# An antibody Fv against a putative Fis-like DNA-binding protein

A lone arginine stands among the carboxylates and hydrophobic side chains of a site formed by two helices and the loop between them. This site belongs to the target, a putative Fis-like DNA-binding protein from Acidithiobacillaceae. All structures and outcomes described here were computed, and none was measured.

Target sequence: MDSTNMSLGDCVIHVMDRYLADLGGEVPGNLHALIVEEVERALLAHTLQHCGGQRGMAAQWLGINRNTLRKKLQTYGLDT

Starting Fv: VH: EVQLQQSGAELVKPGASVKLSCTASGFTSNKALMHWVKQRPEQGLEWIGRINLYNGKIKYDPKFQGKATITADTSSNSAYLQLSSLTSEDTAVYYCSRPEFFSTDYYWGQGTLVTVSA VL: DIQMTQSPSSLSASLGGKVTITCKASQDISKAVAWYQHKPGKGPRLLIHYASYLQPGIPSRFSGSGSGRDYSFSISNLEPEDIATYYCLQKYNGHTFGGGTKLEIK

Modelled complex:
């Protein structure tokens, strides 16, 4: 509990500000997809790791339908 | 571990071209920009340009328009810097750099020395 | 073209001391400035992002401030590992490095 304890929202703002600075004045495209997809990919991958790769358990933890999880894993290339 | 590995030193003649490579490993996302930076001992650091690894868009510093060509190959996780019409002013160390998307860390290659000599 | 004027070009300071380096932009860059440390044989290392945000893993003795055209970077409690060349970089429109500051510790 010190200045290094950043909330998830603060992390998104920080990453966005860095990305905008890296663009050097270029107007960003697909910013919503860039951020949201990276967050979701990380969430799904890490939940699967905690669940030992068991998709049924991971779907339960995530609070989403198993078929929904399967489609998302295919979208993100995590369906191996 | 995350790293950027650059190609080896080059000794080239004036008027020739050279293509430098930078290969990424350990990164979790291609949603980042890859930058190229020139370092000469007496002139410090100069930004050359960058490529958006996600959408392929490229931007150059005006001083390097026509001199530098930046490309990337996602299948090999590599970016390239080609320098054309080499002169002694192009003798420098060239660095590639990119961040990890969800990290505030910037990663740098080890640098590639290009020496232009007759 | 945005110019970045970095001062001083070199400085020498004692262990445990404090140094301050400045960069002045040719126009307002809205805090879109970073500070880098560069040691021979290694790539530059990002210390400060967006004028004042300390990168994770960077000691709190490094700090940055400023707005508009005028930006400062400071190192307190100087240690031997701080021997390096330091650069500001504007990212507001294009990318422009300052001329650099060589720091020696006597």
């Amino acid at each position: 509990m010190d200045s290094t304890n950043m909330s998830l929202g603060d992390c998104v703002i920080h990453v966005m500000d860095r990305y905008l600075a890296d663009l050097g004045g270029e107007v960003p495209g697909n910013l919503h997809a860039l951020i949201v997809e990276e967050v979701e990919r990380a969430l799904l991958a890490h939940t699967l790791q905690h669940c030992g790769g068991q998709r049924g358990m991971a779907a339960q933890w995530l609070g989403i339908n198993r078929n929904t999880l399967r489609k998302k894993l295919q979208t993100y290339g995590l369906d191996t | 571990e995350v790293q950027l590995q650059q190609s080896g030193a080059e000794l080239v003649k004036p008027g020739a071209s050279v293509k430098l490579s930078c290969t990424a490993s350990g990164f979790t996302s291609n949603k980042a920009l890859m930058h190229w930076v020139k370092q000469r001992p007496e002139q410090g650091l100069e930004w050359i340009g960058r490529i958006n690894l996600y959408n392929g868009k490229i931007k150059y510093d005006p001083k390097f328009q026509g001199k530098a060509t930046i490309t990337a190959d996602t299948s090999s996780n590599s970016a390239y810097l080609q320098l054309s019409s080499l002169t002694s002013e192009d003798t420098a160390v060239y660095y590639c750099s990119r961040p990890e998307f969800f990290s505030t860390d910037y990663y740098w290659g080890q640098g590639t020395l290009v020496t232009v000599s007759a | 073209d945005i110019q970045m004027t970095q001062s001083p070009s070199s400085l020498s300071a004692s262990l445990g001391g404090k140094v301050t380096i400045t960069c002045k932009a040719s126009q307002d860059i809205s805090k879109a400035v970073a500070w880098y440390q560069h040691k021979p044989g290694k790539g530059p290392r990002l210390l400060i992002h967006y004028a004042s945000y300390l990168q994770p893993g960077i000691p709190s003795r490094f700090s940055g401030s400023g707005s508009g055209r005028d930006y400062s970077f400071s190192i307190s409690n100087l240690e031997p590992e701080d021997i390096a060349t330091y650069y500001c970089l504007q990212k507001y429109n294009g990318h422009t490095f300052g001329g650099g500051t060589k720091l020696e510790i006597k």

Binder residues carry H: for the heavy chain or L: for the light chain and are numbered sequentially along each. Target residues have no prefix. Each round was compared with the parent, the best design up to that point.

In the starting model, the CDR-H3 backbone hydrogen-bonded to the arginine, R18, while H:F101 lay against V15, L34, I35 and E38. Basic side chains formed salt bridges with D22, E26, E37 and E38.

## Round 1: H:H35Y

H:H35Y was predicted to be harmful. The histidine, in CDR-H1, had rested against D22, but the tyrosine variant could not be placed reliably on the target. The larger ring may have been hard to accommodate in these surroundings.

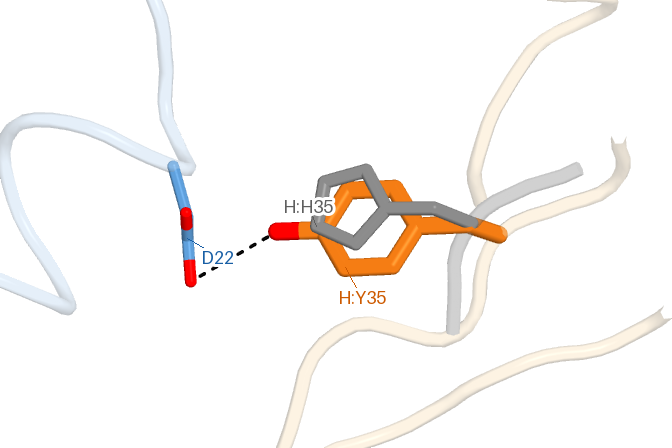
H:H35Y is shown beside D22, with the old side chain gray, the new one orange and target residues blue. Each close-up shows one of several predicted models, with close polar atoms joined by dashes; the discussion ignores those that don't recur across predictions.

## Round 2: H:K31R, H:H35Y, H:T104D

With H:K31R, H:H35Y and H:T104D together, the modelled interaction got weaker. The original residues had touched L34, E37 and E38 (H:K31), D22 (H:H35) and H14 (H:T104). The new arrangement was again uncertain, and the tyrosine shared with round 1 was a plausible cause.

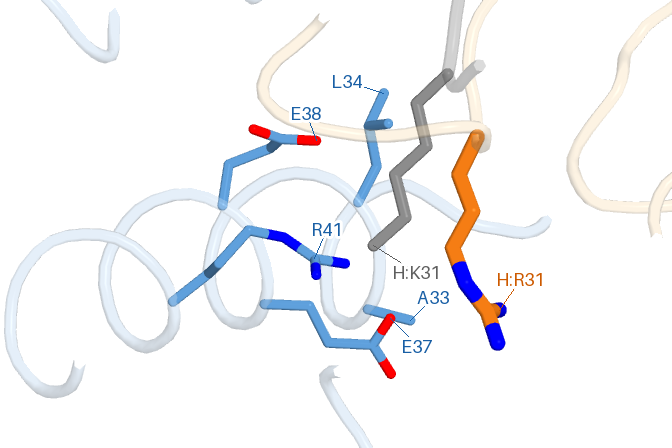
H:K31R is shown with A33, L34, E37, E38 and R41.

## Round 3: H:K31R

H:K31R alone was predicted to be harmless but brought no gain. Arginine preserved the salt bridges to E37 and E38 and added a hydrogen bond to the L34 backbone. Either cation apparently suited this acidic patch, and the starting design remained the parent.

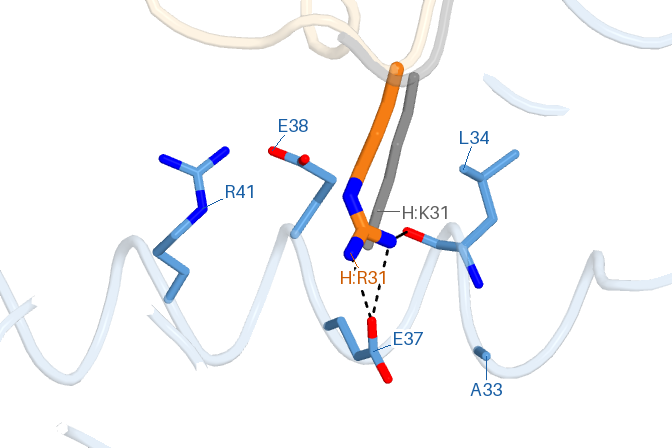
H:K31R is shown near L34, E37 and E38, with A33 and R41 alongside.

## Round 4: H:E100R, H:Y106H, L:K91I

The combination of H:E100R, H:Y106H and L:K91I came out behind in the prediction. In the parent, the H:E100 backbone bonded to R18, H:Y106 hydrogen-bonded to D22, and L:K91 formed a salt bridge with D22. No dependable model of the complex emerged. Altering both partners of that carboxylate may have been costly, especially as isoleucine cannot balance its charge.

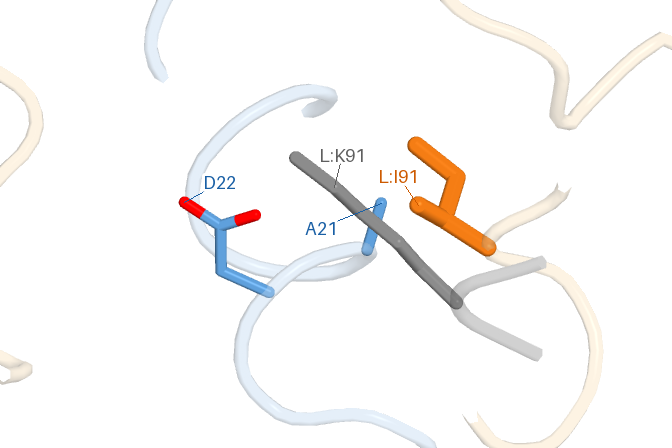
L:K91I is shown with A21 and D22.

## Round 5: H:K31R, H:P99V, H:T104D

The variant carrying H:K31R, H:P99V and H:T104D was predicted to bind much more tightly and became the parent. H:R31 kept L34 and the E37 salt bridge but let go of E38. Position 99 went from packing against R18 to grazing D22, and position 104 moved from H14 to R18.

CDR-H3 settled differently, with H:F101 now on Y19 and L34, and H:F102 across V15, Y19, L31, L34, I35 and E38. In CDR-H2, H:N52 and H:N55 gained hydrogen bonds to E26, and H:Y54 gained one to N30. Removing the rigid proline may have allowed this rearrangement, though that mutation was never tested alone.

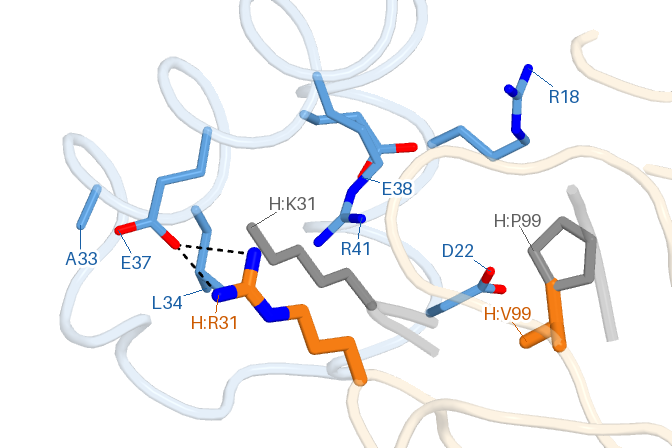
H:K31R and H:P99V are shown with R18, D22, L34, E37 and E38.

## Round 6: H:F101H, L:Y50H, L:H95K

Together, H:F101H, L:Y50H and L:H95K were predicted to diminish binding sharply. L:Y50 had only brushed D17, and L:H95 had brushed D22 and G24, whereas H:F101 had packed against Y19 and L34. The variant's position was unresolved, leaving the polar replacement of that phenyl ring as a suspect only.

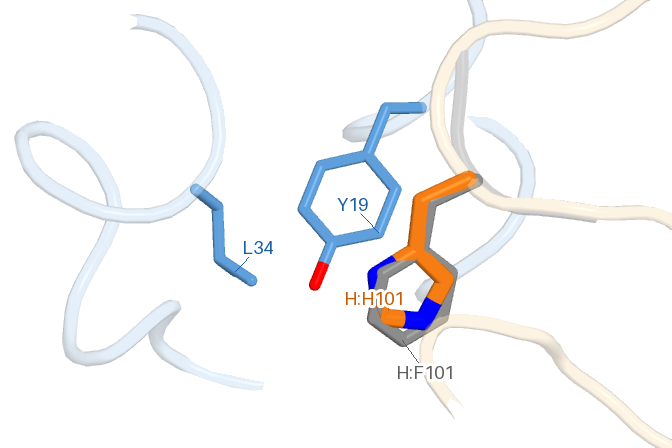
H:F101H is shown with Y19 and L34.

## Round 7: H:K59R

H:K59R left the predicted binding about the same and was not kept. The CDR-H2 lysine had skimmed the stretch from L23 to E26. Arginine hydrogen-bonded to the G24 backbone, but the H:F102 backbone lost its bond to R18, perhaps offsetting the gain.

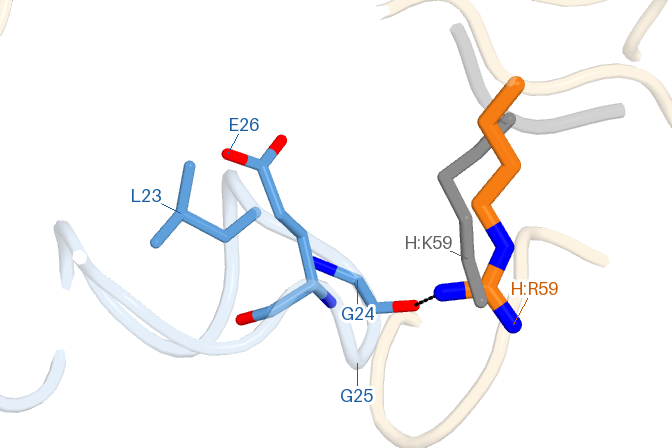
H:K59R is shown beside L23, G24, G25 and E26.

## Round 8: H:H35Y

On the current parent, H:H35Y was predicted to be helpful, and it was carried forward. Histidine had by now almost lost touch with D22, whereas the longer tyrosine reached its backbone with a hydrogen bond. L:H49 also gained hydrogen bonds to H14 and R18, and L:K91 packed against D22.

The same mutation had been unfavorable in round 1. The changes of round 5 had presumably created the room or geometry that tyrosine needed.

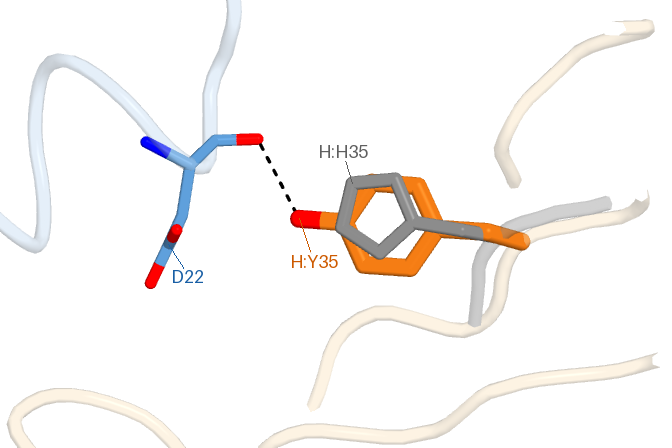
H:H35Y is shown next to D22.

## Round 9: H:Y54V, H:S103T, L:H49T

The set H:Y54V, H:S103T and L:H49T came out far behind in the prediction. Valine lost the tyrosine's hydrogen bond to N30 and its packing on L34. H:T103 no longer bonded to R18 through its backbone, and L:T49, in the framework, gave up the histidine's bonds to H14 and R18. A new salt bridge from H:D104 to R18 evidently did not make up for these losses.

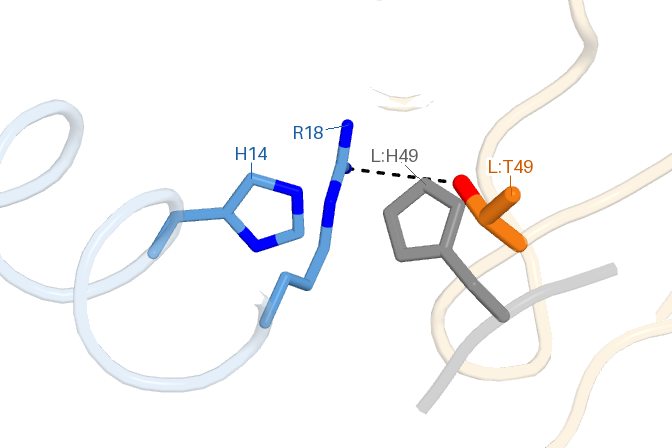
L:H49T is shown with H14 and R18.

## Round 10: H:R31K, H:Y35H, H:N55D

The modelled interaction got weaker with H:R31K, H:Y35H and H:N55D. Lysine made the same contacts as arginine, but histidine gave up the bond to the D22 backbone, consistent with round 8. H:D55 lost its hold on E26, as might be expected when a hydrogen-bond donor becomes a like charge. The neighboring bonds from H:N52 to E26 and H:Y54 to N30 disappeared too.

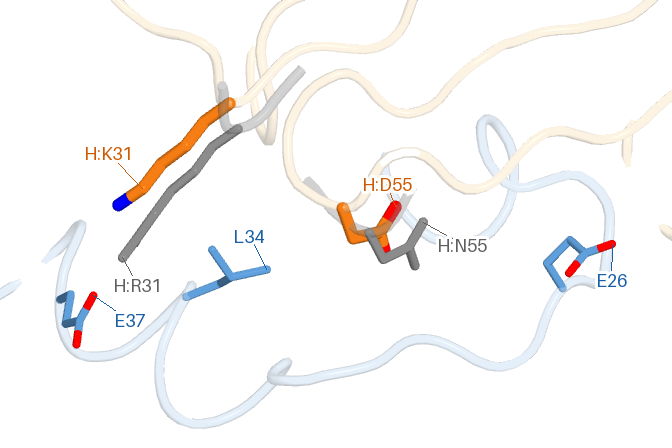
H:R31K and H:N55D are shown with E26, L34 and E37.

## Round 11: H:Y54I, H:F101I, H:F102Y

A design with H:Y54I, H:F101I and H:F102Y was predicted to bind much more weakly. H:I54 retained L34 but had no hydroxyl for N30. H:I101 kept Y19 and bonded to R18 through its backbone, while losing L34. H:Y102 hydrogen-bonded to the L34 backbone but left V15, Y19, L31 and I35. Its hydroxyl may have been a poor match for that nonpolar surface, although all three mutations could have contributed.

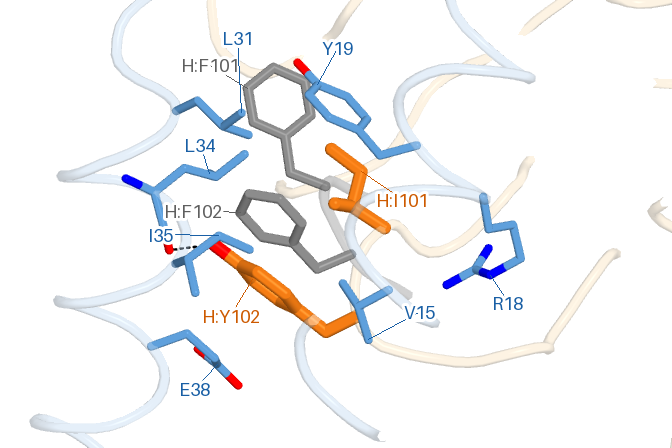
H:F101I and H:F102Y are shown with V15, R18, Y19, L31, L34, I35 and E38.

## Round 12: H:F101N

H:F101N by itself was predicted to diminish binding. Asparagine still touched Y19 but no longer L34, and the bonds from H:Y35 to D22 and L:H49 to H14 were lost. A large nonpolar ring seemed best able to span Y19 and L34, in keeping with the histidine and isoleucine variants.

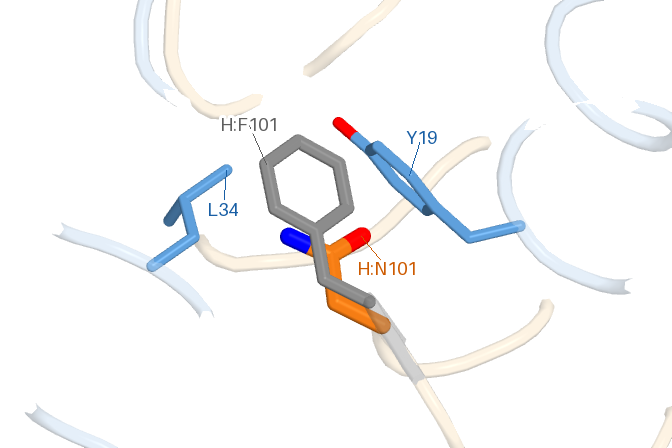
H:F101N is shown with Y19 and L34.

## Round 13: L:H49L

The single mutation L:H49L was predicted to be harmful. Leucine still packed against R18, but it lost H14 and both of the imidazole's hydrogen-bonding partners. The H:S103 backbone also released R18. As with the shorter threonine, the lack of a polar ring that could reach these residues was a likely drawback.

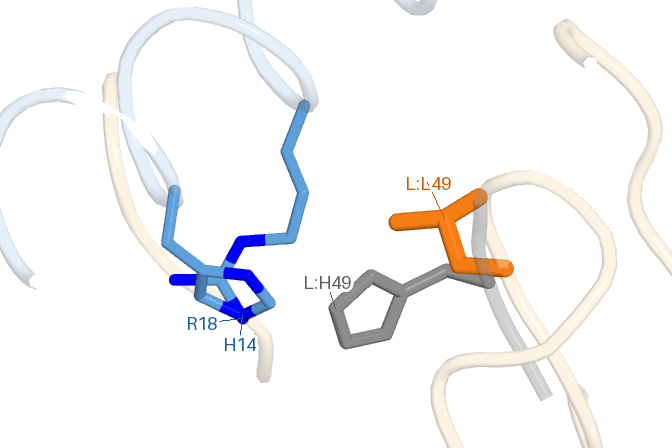
L:H49L is shown with H14 and R18.

## Round 14: H:V99N, L:I29V, L:A51D

H:V99N, L:I29V and L:A51D were together predicted to be neutral, and the parent was retained. Asparagine grazed D22 as valine had, and neither light-chain position made lasting contact before or after. The H:Y35 bond to D22 and the L:H49 bond to H14 vanished here as well, so their loss alone probably did not explain round 12.

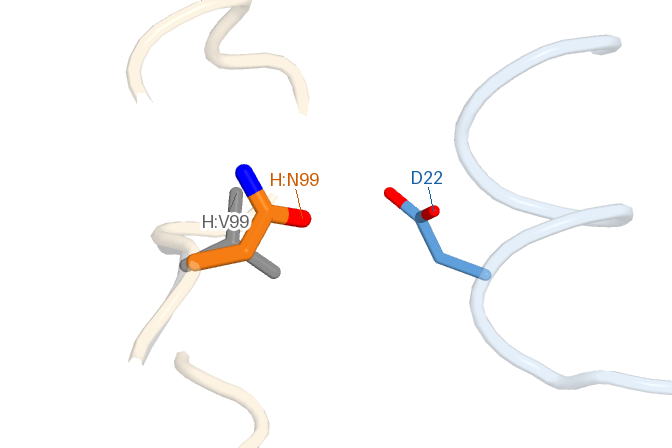
H:V99N is shown near D22.

## Round 15: H:R31M, H:K59N, H:F102M

With H:R31M, H:K59N and H:F102M, the modelled interaction got far weaker. H:M31 kept L34 but could not form the E37 salt bridge, and position 59 merely traded a glancing contact with G24 for one with E26. H:M102 held V15, I35 and E38 but lost Y19, L31, L34 and the backbone bond to R18. Both the missing charge and the reduced hydrophobic coverage may have mattered.

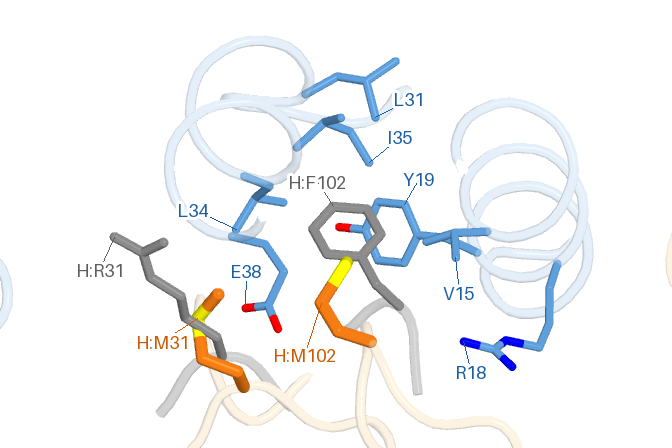
H:R31M and H:F102M are shown with V15, R18, Y19, L31, L34, I35 and E38.

## Round 16: H:R50K, H:K57H, L:G94L

The combination of H:R50K, H:K57H and L:G94L was predicted to boost binding and became the parent. H:K50 preserved the E26 salt bridge and the bond to the L23 backbone, and L:L94 preserved the backbone-to-backbone bond with G24. H:H57 touched E26 more lightly than lysine had. Meanwhile, H:N52 and H:K59 packed against E26, and H:V99 against D22. A snugger fit around the target's loop was possible, but the mutated residues' own contacts did not explain the gain.

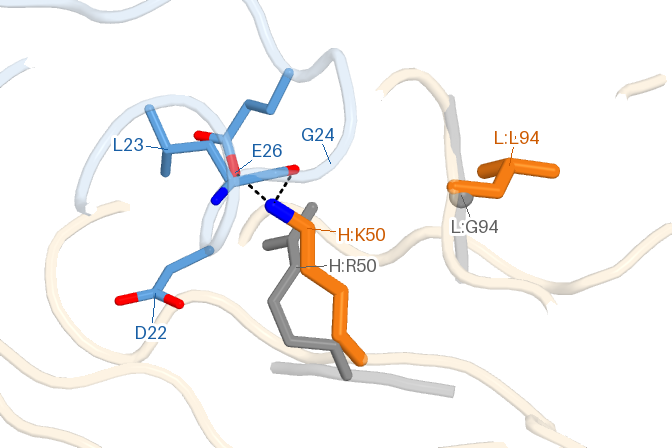
H:R50K and L:G94L are shown with D22, L23, G24 and E26.

## The resulting design

The round 16 design was the best overall. It had a confidently modelled interface and was predicted to bind much more tightly than the start. It carried H:K31R, H:H35Y, H:R50K, H:K57H, H:P99V, H:T104D and L:G94L.

Final Fv: VH: EVQLQQSGAELVKPGASVKLSCTASGFTSNRALMYWVKQRPEQGLEWIGKINLYNGHIKYDPKFQGKATITADTSSNSAYLQLSSLTSEDTAVYYCSRVEFFSDDYYWGQGTLVTVSA VL: DIQMTQSPSSLSASLGGKVTITCKASQDISKAVAWYQHKPGKGPRLLIHYASYLQPGIPSRFSGSGSGRDYSFSISNLEPEDIATYYCLQKYNLHTFGGGTKLEIK

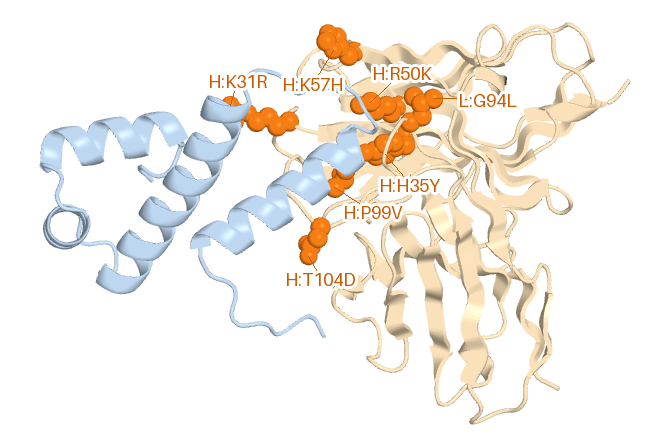
The whole final complex is shown with the target pale blue, the binder pale orange and side chains that differ from the start as orange spheres.

## What the target wants from a binder

The predictions favored phenylalanine at H:101 and H:102, covering the hydrophobic surface of V15, Y19, L34 and I35. R18 was held by the backbone of H:F102 and H:S103, with H:D104 and L:H49 packed alongside. Histidine was preferred to leucine at L:49.

The acidic residues were met by cations, namely lysine or arginine at H:31 for E37 and at H:50 for E26, and lysine at L:91 for D22. Neutral hydrogen-bond donors completed the interface, with H:N52 and H:N55 at E26, H:Y54 at N30, and H:Y106 and H:Y35 at D22. Tyrosine at H:35 was favored only after CDR-H3 had rearranged, in designs with valine replacing the proline at H:99.

The predictions argued against smaller or more polar replacements for the phenylalanines, an acid facing E26, and removal of the partners of D22, N30 or E37. Apart from H:F101N and L:H49L, these warnings came from combined mutations and apply less certainly to any one position.